Design review of an antibody Fv against a Marinovum STAS/SEC14 protein

An exposed phenylalanine marks this mostly helical site on a STAS/SEC14 domain-containing protein from Marinovum. The binder is an antibody Fv. All structures and binding effects described here are computed predictions, and none has been measured.

Target sequence: MRYKFDVDHDRGLFLLRLDGRIGAQDMADLFQELAASPDRKPDQNVFCDLTGLERADLSFTQVMSLTRSRTGFYEQAKEVRVAILAPNDIGFGTARMYLALMQGFDGITADVFRDRAEAARFLAVAPETLRVP

Starting Fv: VH: EVKLQESGAELVKPGASVKLSCKASGYTFTNYLMDWVKQRPGQGLEWIGNIFPRIGYTNYNEKFKNKATLTVDTSSSTAYMQLSSLTSDDSAVYYCARIPVGGPRKKEEWSDFWGQGTSVTVSS VL: DIVMTQSQKFMSTSVGDRVSITCKASQNVIGAVSWYQQKPGKSPKPLIYWASNRQTGVPDRFTGSRSGTDFTLTISNVQSEDLADYFCEQEGDDPLTFGAGTKLELK

Folding the sequences together gives this model.
């Protein structure tokens, strides 16, 4: 399984982990699954863990196209924080592309962190909360 | 009101260069990709490449990588495409198109918008 | 490069009819397909993005759908102003590529 997610309903937190080799189809499959999930809400804060990511095969075109497919969802966000944990350089560039695209959404503040404790502070939660089973 | 004003028609000699402009207004220039597309008479559309003005990131169709150069001037909200070493195969209409990549606030701001096109004719 | 094939170059129809224009991708494009309308001397008008989402201001008689690598633009209750060329485009991989177009004509 190249991705796994869960929702912490008590904290309004969507938790996502990407592992191994991730390409455009993996992300499209994820977004299709999330669109069908009643638990994913646009007002949830987001934690995305790239610690286990070994390779990101995503071009800017693919990141843009995938993000565009989600515009209606992102537009509904109000005061949402997105923290991406990228402890190493793998996936860091892809995360930076995603951040550049998110800057257009007024209700979203997104950033990339190398340290779990910093991501937790950004999301105003304890670090042990940032677990994707 | 969203507008893309493309530069006027060009008649140029083989081997020359031309720089086309696409001046944007009515929206936040840095929140959208600017695509460039070629259309020859009686033929389909060919994607040349795009630029994201917020960070200056460019992406080119390999076919055009040594033909076209994409730039922006964010202070004037203008995108540019320079075509070099022109041949008769470069005779076409060239479009700029605004593609949403951010979260526009109104539904109208979610749509693509295309310029009117610039005709380039390369004649010997 | 991903080839987008529109196998019908021309389609004849009558006002009030339902017509479907097809486009087949040579490989998976993750659903990232747009449809455009173009009239002579005019720039392309965006109709559909991501296979089925209508662009702002596009009448609801235009619908887009997908089955695997087959993409369809359906026009219900065709109007005389719908007579144009229709192109698909894939945005799922570099370079972005267009279909050759289908011209919709009155009988």
């Amino acid at each position: 399984m190249r991705y796994k997610f869960d929702v912490d309903h008590d904290r309004g937190l969507f938790l996502l982990r990407l592992d191994g080799r991730i390409g455009a189809q993996d992300m499209a499959d994820l977004f299709q699954e999330l669109a069908a999930s009643p638990d994913r809400k646009p007002d949830q804060n987001v934690f995305c863990d790239l610690t286990g990511l070994e390779r990101a095969d995503l071009s800017f075109t693919q990141v843009m196209s995938l993000t565009r497919s989600r515009t209606g969802f992102y537009e509904q966000a109000k005061e949402v924080r997105v923290a991406i944990l990228a402890p190493n350089d793998i996936g860091f560039g892809t995360a930076r592309m995603y951040l550049a695209l998110m800057q257009g959404f007024d209700g979203i503040t997104a950033d990339v962190f190398r340290d779990r404790a910093e991501a937790a502070r950004f999301l105003a939660v304890a670090p042990e909360t940032l677990r994707v089973p | 009101e969203v507008k893309l004003q493309e530069s006027g028609a060009e008649l140029v000699k083989p081997g020359a260069s031309v720089k086309l402009s696409c001046k944007a207004s009515g929206y936040t220039f840095t929140n959208y990709l600017m695509d460039w597309v070629k259309q020859r008479p009686g033929q389909g559309l060919e994607w040349i490449g795009n630029i994201f003005p917020r960070i200056g990131y460019t992406n080119y169709n390999e076919k055009f990588k040594n033909k076209a150069t994409l730039t922006v001037d964010t202070s004037s909200s203008t995108a540019y495409m320079q075509l070099s070493s022109l041949t008769s195969d470069d005779s076409a209409v060239y479009y700029c198109a605004r593609i949403p990549v951010g979260g526009p606030r109104k539904k109208e701001e979610w749509s693509d918008f295309w310029g009117q096109g610039t005709s380039v004719t390369v004649s010997s | 490069d991903i080839v987008m094939t529109q196998s019908q170059k021309f389609m004849s129809t009558s006002v009030g009819d339902r017509v479907s224009i097809t486009c087949k991708a040579s490989q998976n494009v993750i659903g990232a397909v747009s449809w455009y309308q173009q009239k002579p001397g005019k720039s392309p008008k965006p109709l559909i993005y991501w296979a089925s989402n209508r662009q702002t201001g596009v009448p609801d008689r235009f619908t887009g759908s997908r089955s695997g690598t087959d993409f369809t633009l359906t026009i219900s209750n065709v109007q005389s102003e719908d007579l144009a060329d229709y192109f698909c485009e894939q945005e799922g991989d570099d370079p972005l590529t267009f279909g050759a177009g289908t011209k919709l004509e009155l009988k």

Binder residues are labelled VH or VL and numbered sequentially along each chain, not by an antibody scheme. Unlabelled residues belong to the target. At the start, VH covers a hydrophobic patch of Phe60, Met64, Ala100 and Leu101, VL reaches Ala24, Gln25 and Gln62, and both chains meet Arg68. Each round mutates the incumbent, the best design so far, and is judged against it.

Round 1 changes VH Pro100 to Glu and VL Ile30 to Tyr, for a large predicted loss. The glutamate, like the proline, only grazes Arg68, while the tyrosine keeps Ala24 and Gln25 but loses Leu66. The Fv shifts, breaking the VH salt bridges to Asp106 and Arg68 and separating VH Val101 from Leu101. Either a looser loop or the bulkier ring could be responsible.

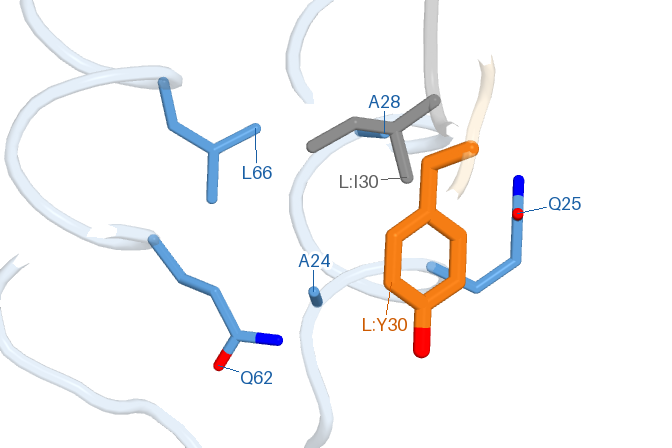
VL Ile30 to Tyr near Ala24, Gln25 and Leu66, with the old side chain gray, the new one orange and target residues blue. Only one of the repeated predictions is pictured each time, with dashes for its possible hydrogen bonds; the description keeps to bonds found in a majority of the models.

Round 2 takes VH Tyr57 to Leu and VH Trp110 to Ser, and the prediction is about level. Leucine lies against Phe60 as tyrosine does, whereas serine gives up the tryptophan's packing on Thr71 and Glu75. Neither aromatic side chain appears essential, but the starting design remains the incumbent.

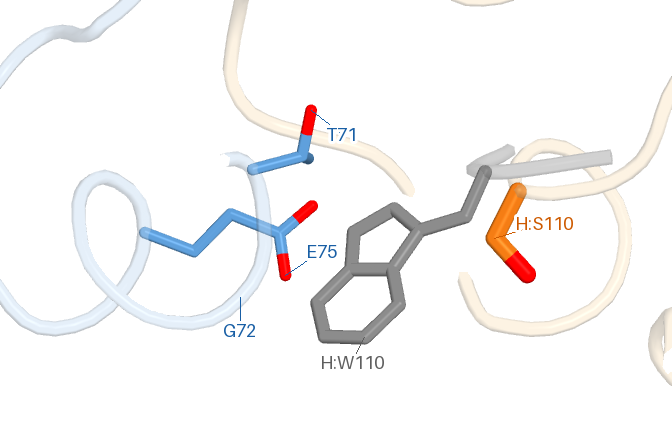
VH Trp110 to Ser beside Thr71, Gly72 and Glu75.

Round 3 pairs VH Gly102 to Val with VL Asp94 to Lys and comes out far behind in the prediction. In the incumbent, the glycine skims Thr71, Leu101, Gly104 and Phe105, and the aspartate hydrogen-bonds to Thr61. The variant cannot be placed reliably on the target. Crowding by valine and the charge reversal are both plausible causes.

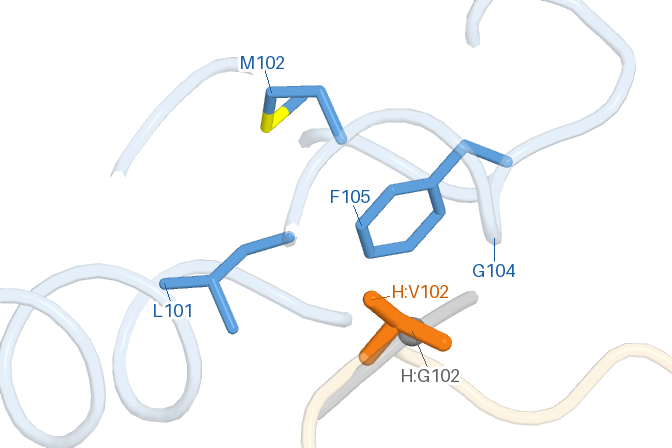
VH Gly102 to Val near Leu101, Met102, Gly104 and Phe105.

Round 4, VL Ile30 to Leu, leaves the prediction essentially unchanged. Leucine retains Ala24 and Gln25 but lets go of Leu66, and VH Arg105 adds a hydrogen bond to the Gly104 backbone. An aliphatic side chain of equal size seems to serve equally well. The incumbent keeps its isoleucine.

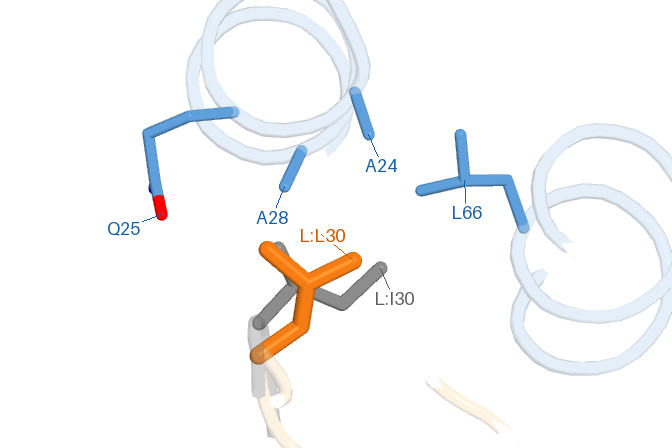
VL Ile30 to Leu among Ala24, Gln25, Ala28 and Leu66.

Round 5 changes VL Gly92 to Leu and yields a predicted gain. Glycine's backbone hydrogen bond to Gln62 gives way to side-chain packing on that residue, and neighbouring VL Asp93 now hydrogen-bonds to it. VL Ile30 loses Leu66. The benefit probably comes from covering the glutamine's nonpolar stem while still giving it a polar partner. This variant becomes the incumbent.

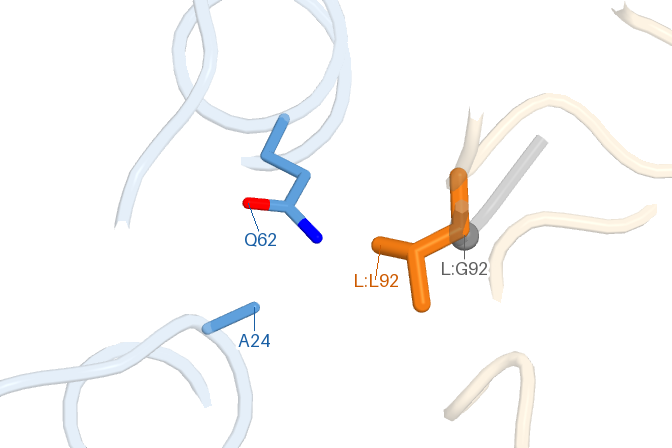
VL Gly92 to Leu beside Ala24 and Gln62.

Round 6 combines VH Arg54 to Ser with VH Gly103 to Val and falls behind in the prediction. Serine forfeits the arginine's hydrogen bonds to Gln103 and the Ala100 backbone, along with its packing on Gln103. Valine rests against Tyr74, Glu75 and Phe105, where glycine makes only faint contact with the target. The lost bonds may outweigh the new packing, or valine may strain the loop.

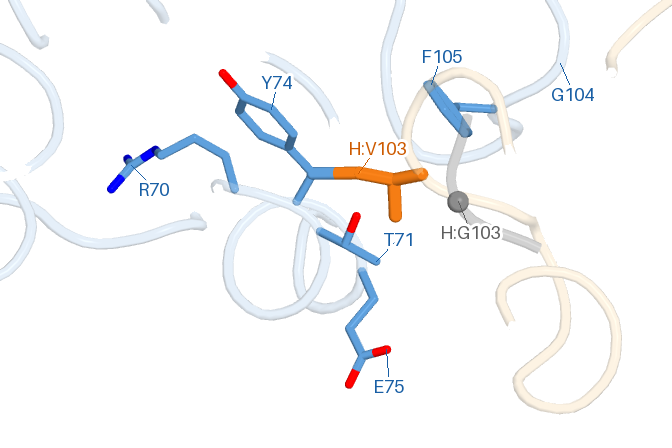
VH Gly103 to Val near Thr71, Tyr74, Glu75 and Phe105.

Round 7 changes VH Leu33 to Ala and VL Asp93 to Glu, with no clear predicted difference. Alanine scarcely reaches Met64, which leucine packs against. Glutamate preserves the hydrogen bond to Gln62, and VL Asp94 gains packing on Thr61. Either acid seems able to partner Gln62, though small opposing effects could be cancelling. Neither mutation is kept.

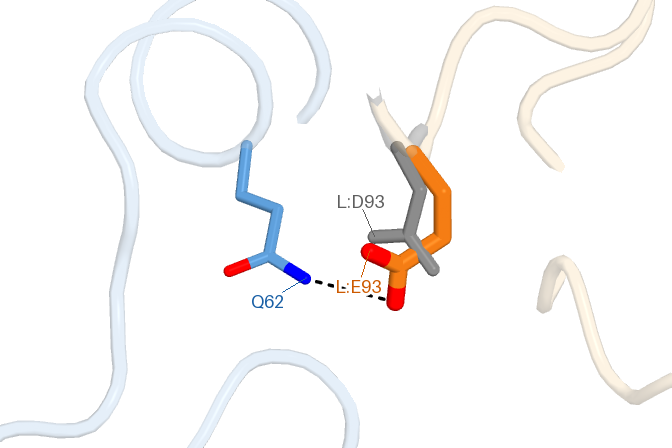
VL Asp93 to Glu beside Gln62.

In round 8, VL Ile30 to Ser brings a large predicted loss. Isoleucine sits against Ala24, Gln25 and Ala28, and with serine the Fv has no dependable binding position. Because the mutation stands alone, the loss can be assigned to it. A small hydroxyl side chain probably cannot cover this alanine-rich helix face.

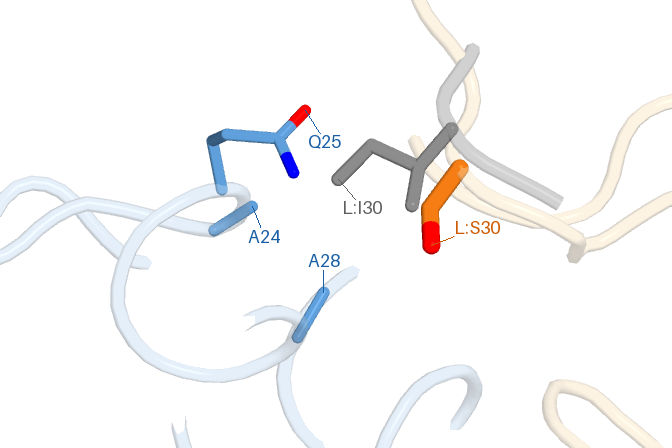
VL Ile30 to Ser, overlaid on the earlier design's pose, near Ala24, Gln25 and Ala28.

Round 9 takes VL Ser34 to Ala and VL Tyr49 to Phe and roughly ties in the prediction. Alanine drops the serine's marginal contact with Arg68, while phenylalanine lies against that arginine as tyrosine does. The ring, more than either hydroxyl, appears to supply the contact. The incumbent stands.

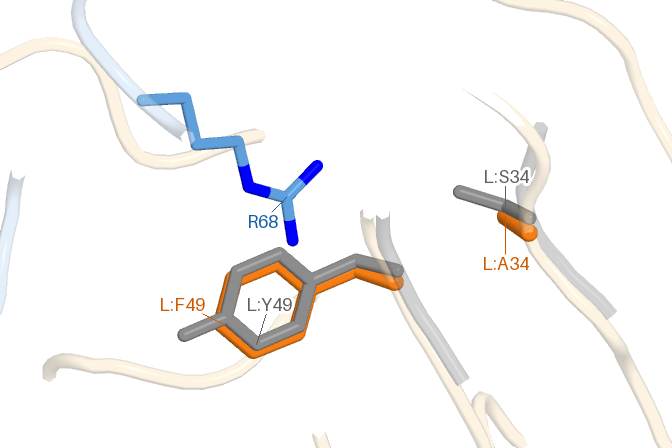
VL Tyr49 to Phe and VL Ser34 to Ala around Arg68.

Round 10, VL Leu92 to Glu, comes out behind in the prediction. Glutamate only brushes Thr61, Gln62 and Ser65, so Gln62 loses its leucine cover, and its hydrogen bond with VL Asp93 goes too. VL Asn28 releases Gln25, and VL Tyr49 leaves Arg68. New contacts elsewhere with Glu75, Leu66 and the Ser65 backbone do not compensate, which suggests that this position favors nonpolar packing over charge.

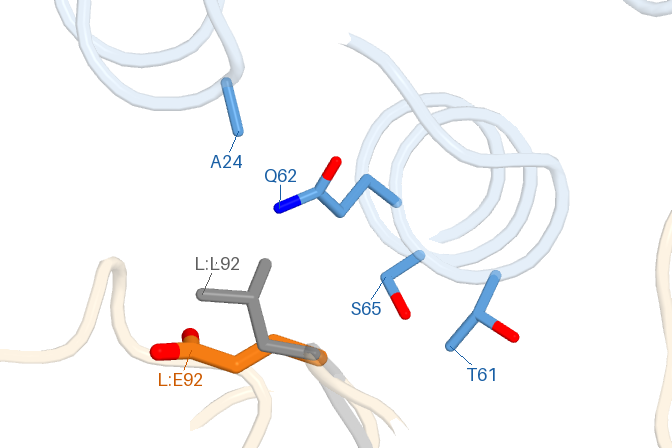
VL Leu92 to Glu near Thr61, Gln62 and Ser65.

Round 11 changes VH Trp110 to Asn and VL Leu92 to Thr, giving a predicted loss. Asparagine trades packing on Thr71, Gly72 and Glu75 for a hydrogen bond to Glu75, and the shorter threonine hardly meets Gln62. VL Ile30 exchanges Ala28 for Leu66, and VL Glu91 loses its salt bridge to Arg68. Earlier rounds make the missing leucine the likelier cause, although it is not isolated here.

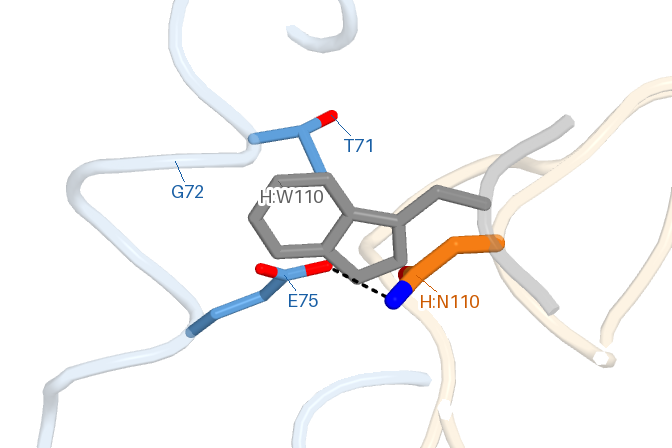
VH Trp110 to Asn beside Thr71, Gly72 and Glu75.

Round 12 combines VH Leu33 to Arg with VH Trp110 to Arg and comes out ahead in the prediction. VH Arg33 still packs against Met64, presumably through its long aliphatic stem, and VH Arg110 replaces the tryptophan's packing with a salt bridge to Glu75. New packing joins VH Ile55 to Phe60, VH Pro100 to Arg68 and VL Asp94 to Thr61, while the bridge between VL Glu91 and Arg68 disappears. Charge pairing with Glu75 is a reasonable explanation, but neither mutation is tested alone. Both pass into the new incumbent.

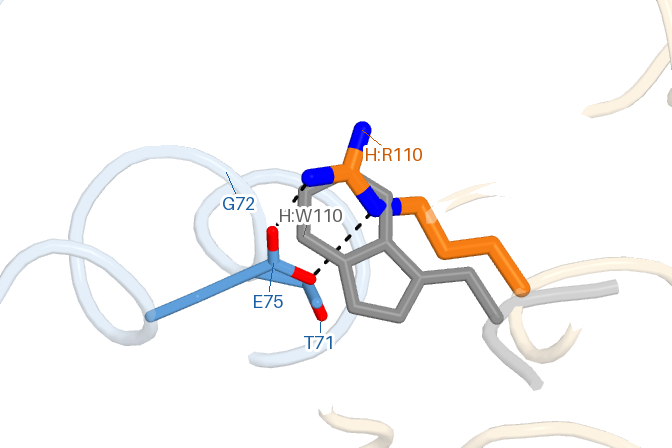
VH Trp110 to Arg beside Thr71, Gly72 and Glu75.

Round 13 changes VL Glu91 to Asn, and the prediction holds steady. The glutamate by now makes only glancing contact with Thr61, Ser65 and Arg68, so removing its charge probably costs little. The asparagine's backbone hydrogen bond to Ser65 brings no evident advantage, and the mutation is not retained.

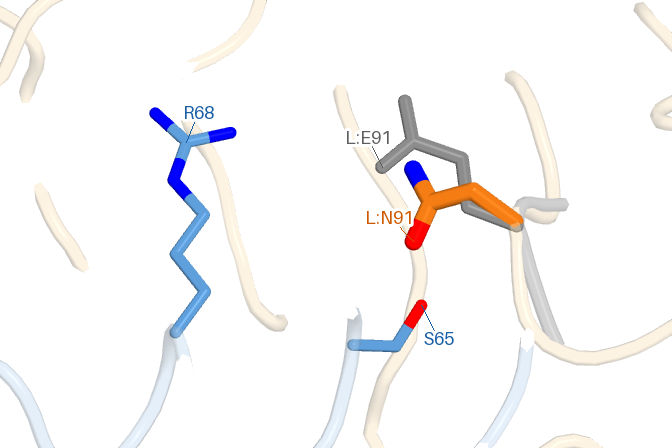
VL Glu91 to Asn near Ser65 and Arg68.

Round 14, VH Val101 to Asp, produces a large predicted loss. Valine nestles against Met64 and Leu101, whereas aspartate only skirts them and Arg68. The disruption spreads, with packing lost between VH Phe52 and Leu101, VH Arg54 and Gln103, and VH Ile55 and Ala100. A restored VL Glu91 bridge to Arg68 and added VH Arg110 packing on Glu75 do not rescue it. The likely cause is the cost of putting a carboxylate into a hydrophobic patch.

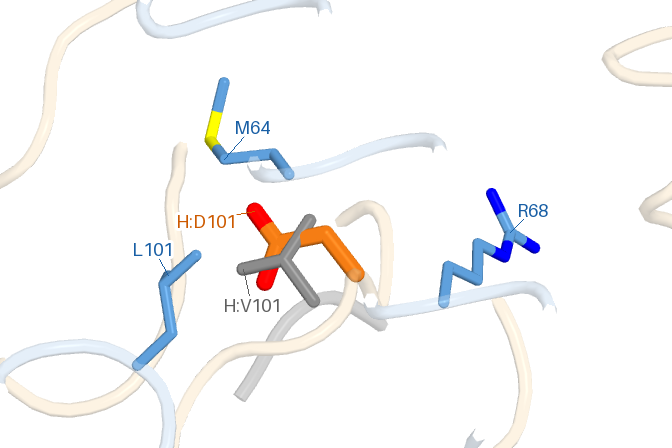
VH Val101 to Asp among Met64, Arg68 and Leu101.

Round 15 takes VH Tyr57 to Phe and VL Ile30 to Tyr and lands far behind in the prediction. Phenylalanine keeps Phe60 and adds Met97, and VH Arg54 gains packing on Ala100. The new tyrosine holds Gln25 and Ala28 but loses Ala24, while VL Asn28 loses its bond to Gln25 and VL Leu92 comes off Gln62. Both variants carrying VL Tyr30 fare badly, which suggests the ring is too bulky, though each includes another mutation.

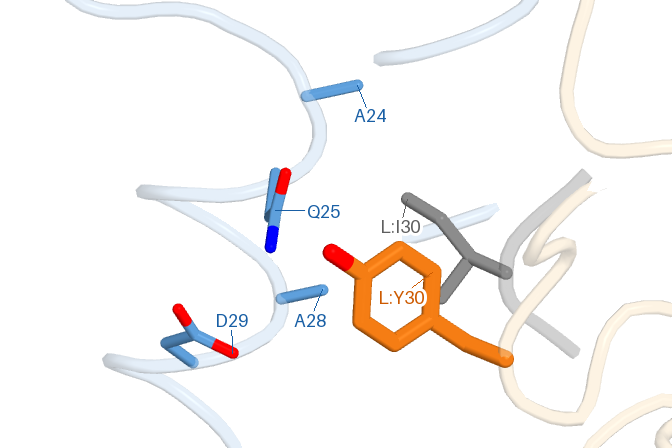
VL Ile30 to Tyr near Ala24, Gln25, Ala28 and Asp29.

The best design is the incumbent from round 12, carrying VL Gly92 to Leu, VH Leu33 to Arg and VH Trp110 to Arg. It comes out far ahead of the start in the prediction, and its interface is modelled with confidence.

Final Fv: VH: EVKLQESGAELVKPGASVKLSCKASGYTFTNYRMDWVKQRPGQGLEWIGNIFPRIGYTNYNEKFKNKATLTVDTSSSTAYMQLSSLTSDDSAVYYCARIPVGGPRKKEERSDFWGQGTSVTVSS VL: DIVMTQSQKFMSTSVGDRVSITCKASQNVIGAVSWYQQKPGKSPKPLIYWASNRQTGVPDRFTGSRSGTDFTLTISNVQSEDLADYFCEQELDDPLTFGAGTKLELK

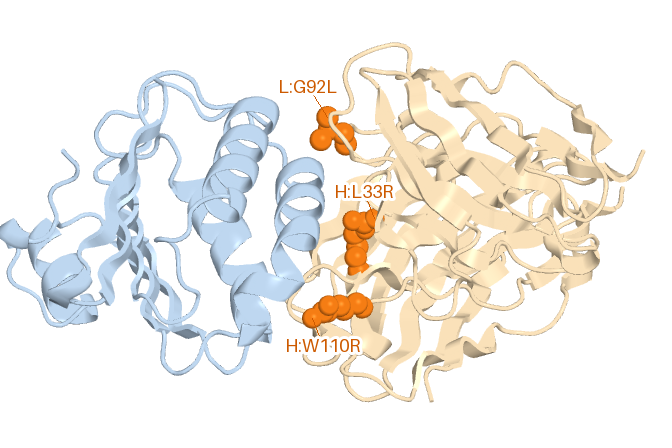
The whole final complex, with the target pale blue, the binder pale orange and side chains that differ from the start as orange spheres.

For this target, the predictions most clearly favor aliphatic side chains at three positions: isoleucine or leucine at VL 30 against Ala24 and Gln25, leucine at VL 92 against Gln62, and valine at VH 101 against Met64 and Leu101. VH Phe52, VH Ile55 and VH Tyr57 cover Phe60, and leucine appears acceptable at VH 57.

Around that packing, the favored design pairs VH Arg110 with Glu75, VH Arg105 with Asp106 and VH Asp112 with Arg68. It also hydrogen-bonds VH Arg54 to the Ala100 backbone, VL Asp93 to Gln62 and VL Asp94 to Thr61. VH Arg33 and VH Arg110 are supported only as a pair, while VL 34, VL 49, VL 91 and VL 93 appear to tolerate modest substitutions.

The predictions argue against serine at VL 30 and against acids at VL 92 or VH 101. With less certainty, because the evidence comes from paired mutations, they also discourage tyrosine at VL 30, threonine at VL 92, lysine at VL 94, removal of VH Arg54, glutamate at VH 100 and valine in place of VH Gly102 or VH Gly103.